Researcher: The target is a DUF411 domain-containing protein from Gammaproteobacteria, and the binder is a nanobody of 126 residues. Both chains are numbered sequentially, so these are not standard antibody numbers.
Target sequence: MLQQLRFSLPLILALLATSATADTLIRVSKSPTCGCCTEWVEHLRDKGFEVEARNRNDMHTVKAALGIAPRYASCHTATVGDYVIEGHVPAADVKRLLAEKPDALGLTVPGMPVGSPGMEMGDRVDNYSVLLLKRNGSSEVFSRHPQNDTHSH
Starting design: QVQLVESGGGPVEAGGSLRLSCAASGRTDDIFLMAWFRQAPGKEREFLSVLNVNSGATSIADSVKGRFTMSRDPAKITVYLQMNGLKPEDTAVYYCAARLSSRRYKSKDPDKYKDWGQGTQVTVSS
How does the starting design sit?

Modeller: All three CDRs meet the target. In CDR1, F32 lies against the target's G35, C36 and E39. In CDR2, V50, N52, A57 and S59 gather around the target's M121, S55 meets M112, and N54 hydrogen-bonds through its side chain to the backbone of T33, G35 and C36. In CDR3, R104 pairs with the target's D46 and K108 with D123, while the side chain of S107 hydrogen-bonds to the backbone of G122. The structures are modelled, and every effect on binding discussed here rests on a computed interface score, not on an experiment.

Researcher: The first round combines V50I in CDR2 with R104K in CDR3. What happens?

Modeller: The pair is more likely to bind, by the model, so it becomes the running best. I50 still packs against the target's M121, as V50 does. K104 keeps its positive charge but makes only slight contact with the target's D46, losing the salt bridge and a backbone hydrogen bond to E39. F32, S101 and S102 also give up contacts. The contact changes therefore don't explain the gain.

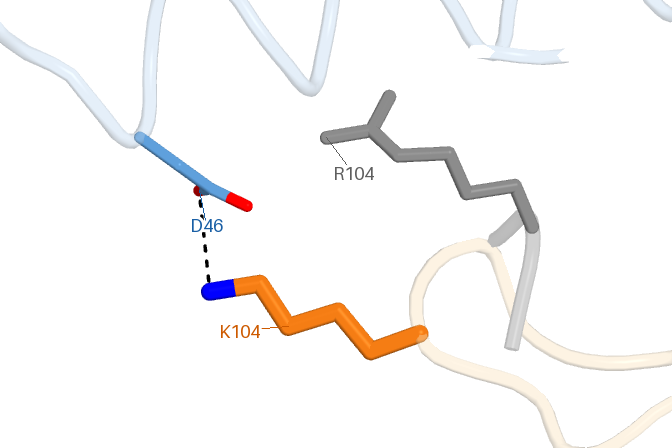
Substitution R104K near the target's D46, with the old side chain in gray, the new one in orange and the target in blue. Throughout, dashed lines are the polar contacts of just the one model drawn; the text goes by what most predictions agree on, which may be fewer bonds.

Researcher: Next come N54D in CDR2 and S101P/S102G/S107T in CDR3. Does this set help?

Modeller: Yes, the predicted effect is positive, and all four are carried forward. In the running best, N54 only grazes the target; D54 hydrogen-bonds through its side chain to the backbone of G35 and C36. P101 gains packing on the target's G35 and T38, and G102 makes a backbone hydrogen bond to E39. T107 keeps the side-chain bond to the backbone of G122, since threonine retains serine's hydroxyl. The added contacts plausibly contribute, but the round can't divide the credit.

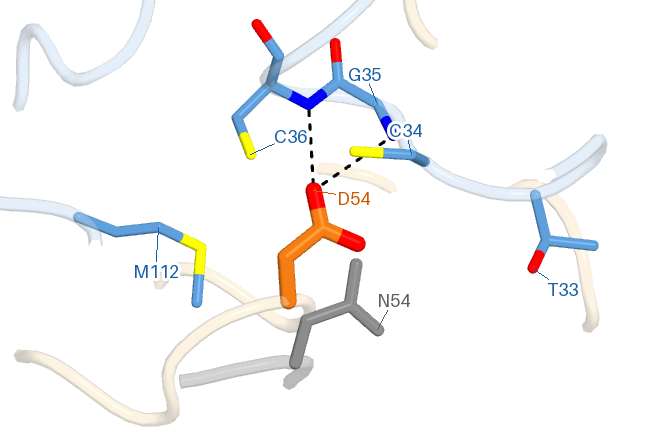
Substitution N54D beside the target's T33, C34, G35, C36 and M112.

Researcher: The next set is F32L in CDR1, D54G in CDR2 and P101A/D111E in CDR3. How does it fare?

Modeller: It is far inferior by the score, and the running best stays. L32 touches the same target residues as F32, and A101 the same ones as P101. Residue 111 faces no target residue before or after. The clear contact loss is at 54: glycine has no side chain to replace aspartate's hydrogen bonds to the backbone of G35 and C36. That may be a large part of the damage, though the loss of the aromatic ring at 32 could matter too.

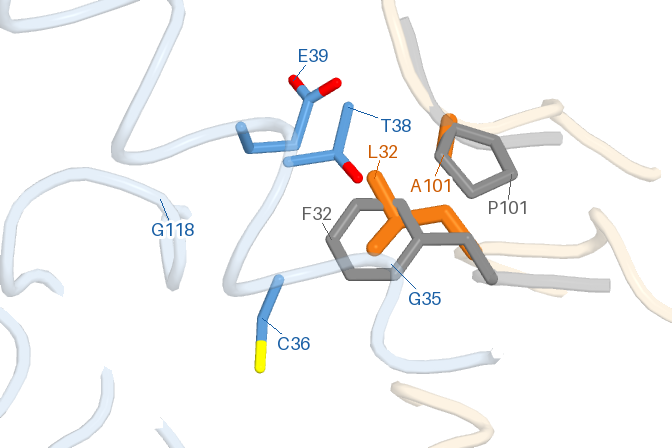
Substitutions F32L and P101A around the target's G35, C36, T38, E39 and G118.

Researcher: What about F32S in CDR1, N52L/A57V in CDR2 and Y105M in CDR3?

Modeller: This round is predicted to diminish binding strongly, so nothing is kept. S32 hardly reaches the target, whereas F32 packs on G35, C36 and E39. L52 adds C36 to its contacts with the target's M119 and M121, and M105 gains packing on E39, but V57 touches its surroundings only lightly and D54 loses its contacts with G35 and C36. A likely factor is that serine is too small and polar to replace phenylalanine's aromatic surface.

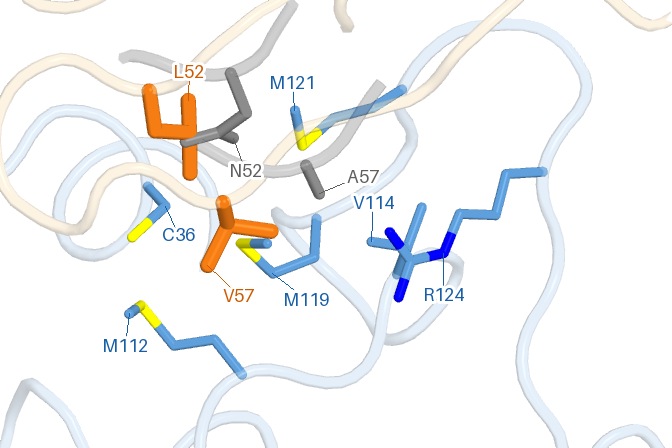
Substitutions N52L and A57V near the target's C36, M112, V114, M119, M121 and R124.

Researcher: Now I50V in CDR2 with T107I/K108N/K112Y in CDR3?

Modeller: By the model, this version is much less likely to bind, and the running best is unchanged. I107 packs on the target's M121 and G122 but cannot make threonine's side-chain hydrogen bond. N108 loses all contact, including the salt bridge K108 makes with the target's D123. V50 now only brushes M121, and K104 loses its pairing with D46. New contacts from D29 and R103 don't compensate. Replacing lysine's charge with a neutral side chain opposite an aspartate is one plausible cost.

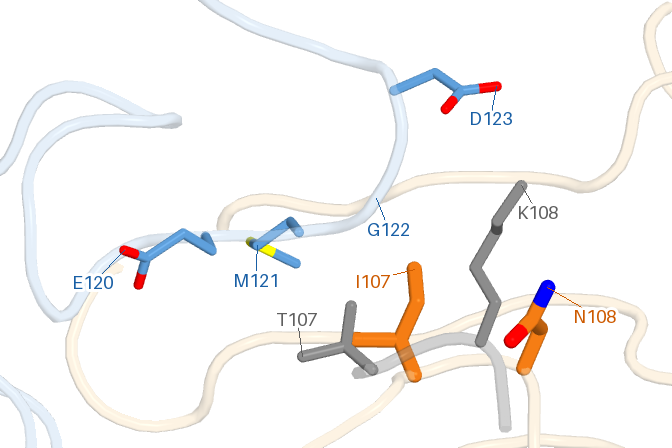
Substitutions T107I and K108N at the target's E120, M121, G122 and D123.

Researcher: The next round has D29E in CDR1 and S55G/A57D/T58E in CDR2. Is it tolerated?

Modeller: No, the predicted effect is strongly negative, and the set is dropped. The model gives no trustworthy placement for this variant, so its new contacts can't be read. What is at stake is the running best's packing of S55 on the target's M112 and of A57 on M121, plus a backbone hydrogen bond from T58 to R124. Putting a charged aspartate in place of alanine beside a methionine may be unfavorable, but the round doesn't isolate it.

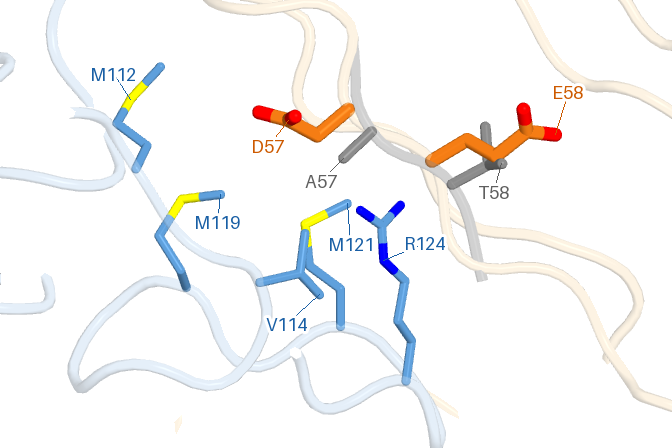
Substitutions A57D and T58E by the target's M112, V114, M119, M121 and R124.

Researcher: And P101G/R103S/T107S/K108G, all in CDR3?

Modeller: It is inferior by a wide margin, by the score, so the running best holds. G101 loses P101's packing on the target's G35 and T38, and G108 loses K108's contacts with G122 and D123. S107 packs on M121 but no longer hydrogen-bonds to G122, despite having a hydroxyl. S103 keeps R103's backbone bond to E39, while D54 and G102 lose contacts of their own. The two glycines remove side chains that touch the target, which probably accounts for some of the drop.

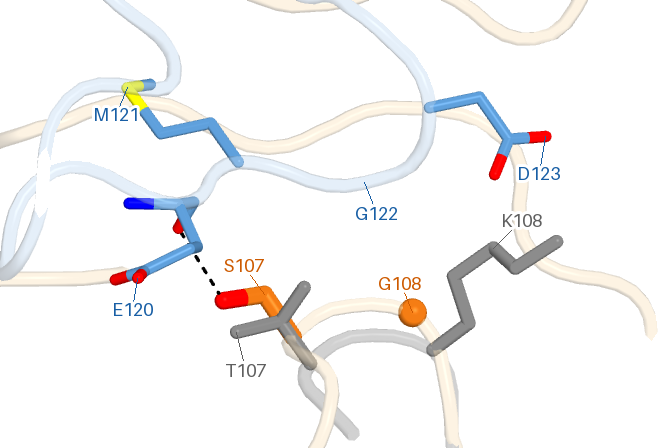
Substitutions T107S and K108G against the target's E120, M121, G122 and D123.

Researcher: What does K104R/K114D do, also in CDR3?

Modeller: It is predicted to boost binding, and both substitutions join the running best. Position 104 is arginine again, as in the starting design, and it keeps the salt bridge with the target's D46 that K104 makes here. Residue 114 has no steady target contact either way. Arginine and lysine are both positive, which suits this acidic patch, but the contacts don't show why this pair scores better.

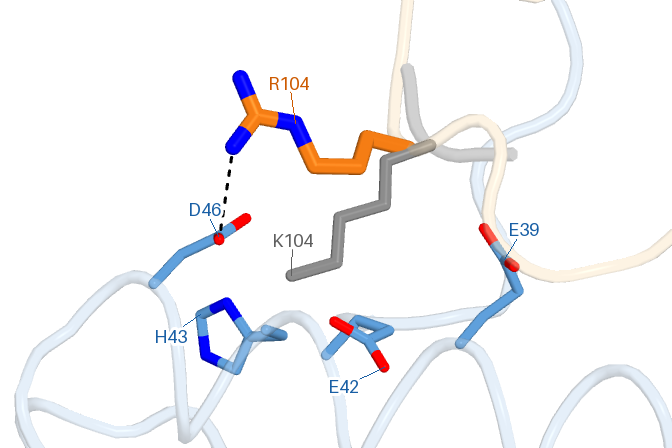
Substitution K104R among the target's E39, E42, H43 and D46.

Researcher: Then L51I/N52Y/S59D in CDR2, with G102S in CDR3?

Modeller: This one is far less likely to bind, by the model, and is not kept. Its pose is too uncertain to compare contacts. In the running best, N52 packs on the target's M119 and M121, S59 hydrogen-bonds through its side chain to the backbone of M121, and G102 makes a backbone bond to E39. Tyrosine is much bulkier than asparagine and may crowd the space at 52, though any of the four could be responsible.

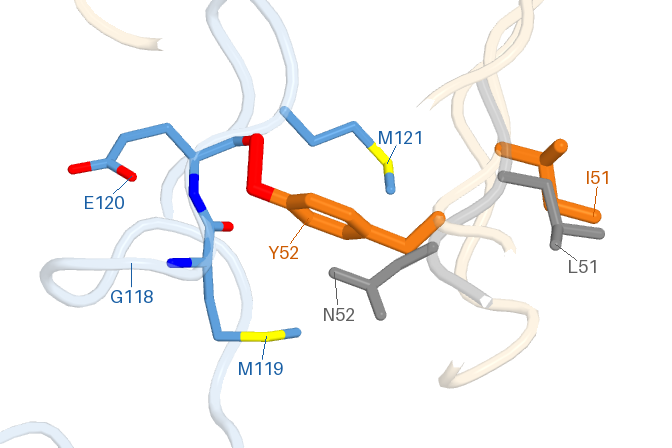
Substitutions N52Y and L51I close to the target's G118, M119, E120 and M121.

Researcher: How about S55V/T58H/S59Y in CDR2 and G102R in CDR3?

Modeller: The predicted effect is negative, and large, so the running best stands. Again there is no reliable pose. The contacts in question are S55 on the target's M112, T58 to R124 through the backbone, S59 on M121 and R124, and G102 to E39 through the backbone. Every replacement is larger than the original, so crowding is a reasonable guess, but no more than that.

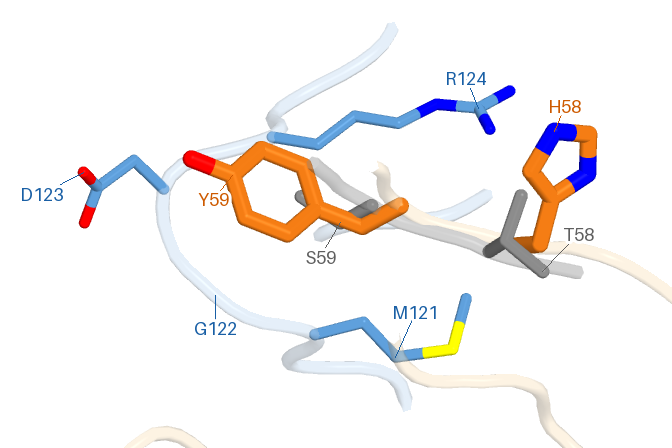
Substitutions S59Y and T58H facing the target's M121, G122, D123 and R124.

Researcher: A smaller set now: L51F in CDR2 and K108Y in CDR3?

Modeller: It is inferior by the score, plainly though not drastically, and is left out. F51 touches the target's M121 as lightly as L51 does. Y108, however, has no steady contact, whereas K108 packs on G122 and D123 and forms a salt bridge with D123. Tyrosine lacks lysine's positive charge, which likely counts against it opposite an aspartate.

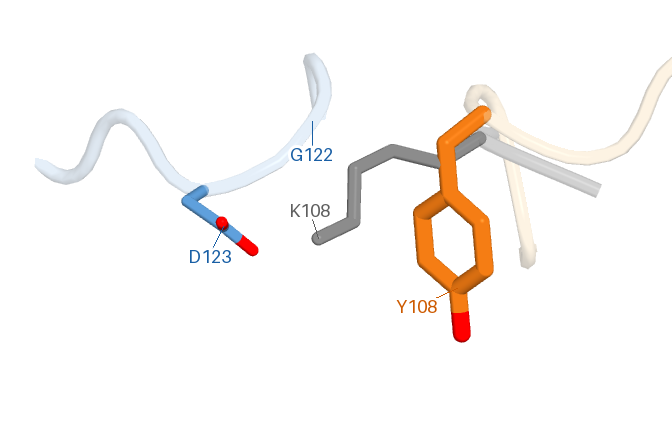
Substitution K108Y at the target's G122 and D123.

Researcher: What follows from L100Y/Y105R/D111E/K112D, all in CDR3?

Modeller: The set is more likely to bind, by the model, and becomes the running best. None of the four new side chains has a steady target contact, and R105 even gives up Y105's packing on the target's E120. The gains appear at unchanged residues: R99 forms a salt bridge with the target's E39, and R104 exchanges its bridge to D46 for ones to E39 and E120. Those added charge pairs may help, but which substitution brings them about is unclear.

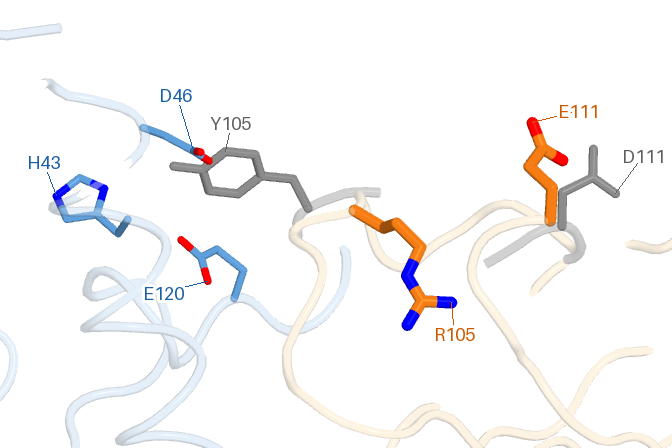
Substitutions Y105R and D111E near the target's H43, D46 and E120.

Researcher: Next, F32V in CDR1, A57R in CDR2 and P101S/G102T in CDR3?

Modeller: Binding is predicted to diminish sharply, and the running best remains. With no dependable pose, the new contacts are unknown. The positions matter in the running best: F32 packs on the target's G35, C36 and E39, P101 on G35 and T38, and A57 on M121, while G102 bonds to E39 through its backbone. Valine lacks phenylalanine's aromatic ring and arginine is far larger than alanine; either could hurt.

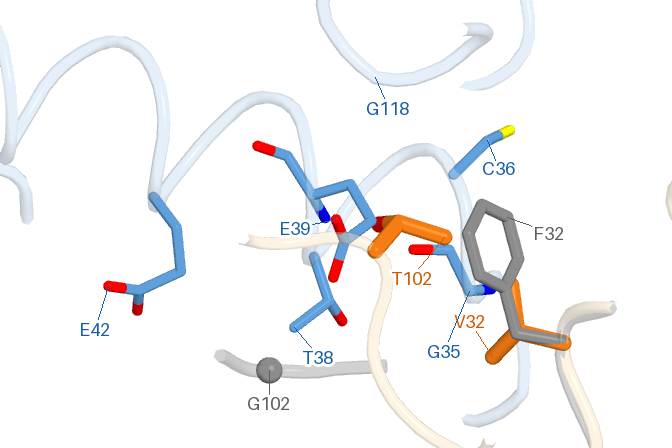
Substitutions G102T and F32V, laid onto the earlier design's pose, by the target's G35, C36, T38, E39, E42 and G118.

Researcher: Only two this time: N52W in CDR2 and P101Y in CDR3?

Modeller: The pair is far inferior by the score and is discarded. The model doesn't settle on a pose. N52 normally packs on the target's M119 and M121, and P101 on G35 and T38. Both replacements are large aromatics, so a likely reading is that they don't fit where smaller side chains sit, though the two effects can't be separated.

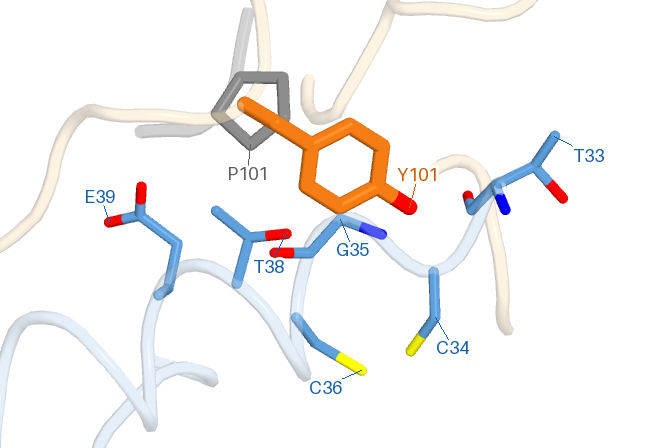
Substitution P101Y, laid onto the earlier design's pose, around the target's T33, C34, G35, C36, T38 and E39.

Researcher: And I50V/S55K/A57E/T58I, entirely in CDR2?

Modeller: By the model, it is much less likely to bind, so the running best is kept. Yet several local contacts hold or grow: V50 stays on the target's M121, K55 reaches M112 and M119, E57 adds a salt bridge with R124, and I58 keeps the backbone bond. Elsewhere, D54 loses its packing on C34 and C36, and R104 its salt bridge with E39. Those losses may contribute, but the contacts don't fully explain so large a drop.

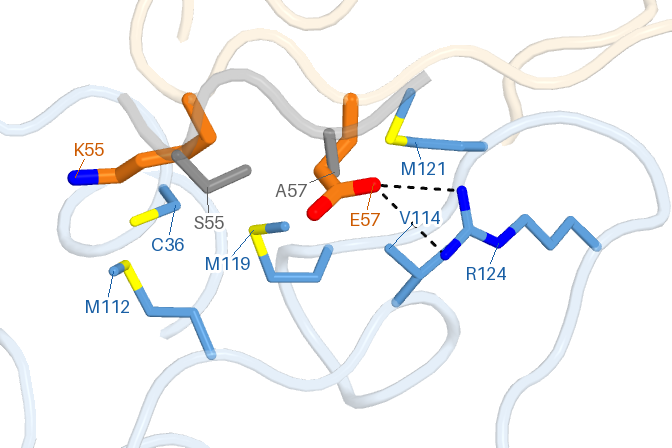
Substitutions A57E and S55K beside the target's C36, M112, V114, M119, M121 and R124.

Researcher: Last, D54N in CDR2 with G102S in CDR3?

Modeller: The predicted effect is negative, clearly but not severely, and the running best is unchanged. N54 keeps the side-chain bonds to the backbone of G35 and C36 and adds T33, and S102 keeps the backbone bond to E39. The arginines rearrange: R103 pairs with the target's E42 and D46, while R104 loses its salt bridges to E39 and E120. That exchange may be unfavorable, but the contacts leave the cause open.

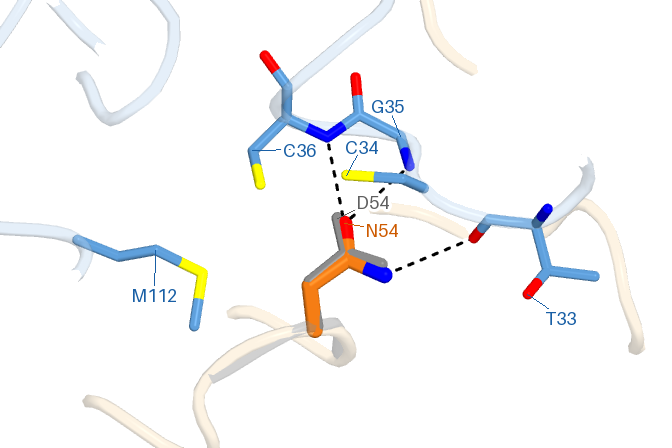
Substitution D54N next to the target's T33, C34, G35, C36 and M112.

Researcher: Which design finishes as the overall best?

Modeller: The one set by L100Y/Y105R/D111E/K112D, which is predicted to bind far better than the starting design.
Final design: QVQLVESGGGPVEAGGSLRLSCAASGRTDDIFLMAWFRQAPGKEREFLSILNVDSGATSIADSVKGRFTMSRDPAKITVYLQMNGLKPEDTAVYYCAARYPGRRRKTKDPEDYDDWGQGTQVTVSS

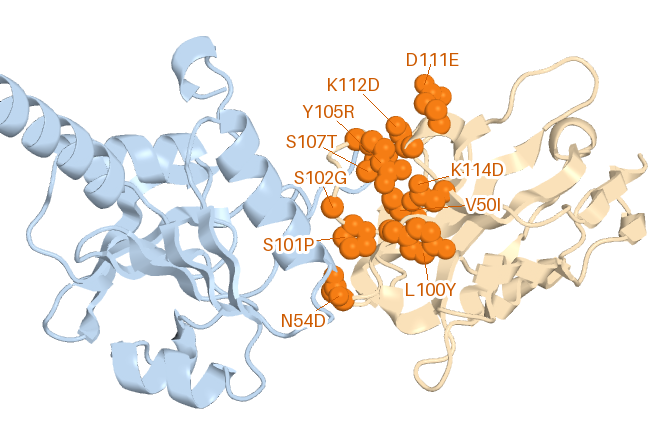
The whole final complex, with the target in pale blue, the binder in pale orange and the side chains that differ from the start as orange spheres.

Researcher: So what does this target want from a binder?

Modeller: The predictions favor an aromatic F32 against the target's G35, C36 and E39; leucine, serine and valine there all fall in losing sets. They favor D54 for the backbone of G35 and C36, with glycine and asparagine both in losing sets, and a compact P101 beside it. Around the target's methionines, they favor I50, N52 and small residues at 55, 57 and 59; larger or charged replacements there appear only in losing sets. G102 and T107 also look worth keeping.

Charge matters at the other end. K108 suits the target's D123, and asparagine, glycine and tyrosine all lose that contact. A positive residue at 104 suits the acidic E39, D46 and E120, with arginine in the final design, though lysine also appears in a winning set. Positions 100, 111, 112 and 114 make no steady contact, so their influence remains unexplained. Most substitutions are tested in groups, so these are preferences to test singly, not settled rules.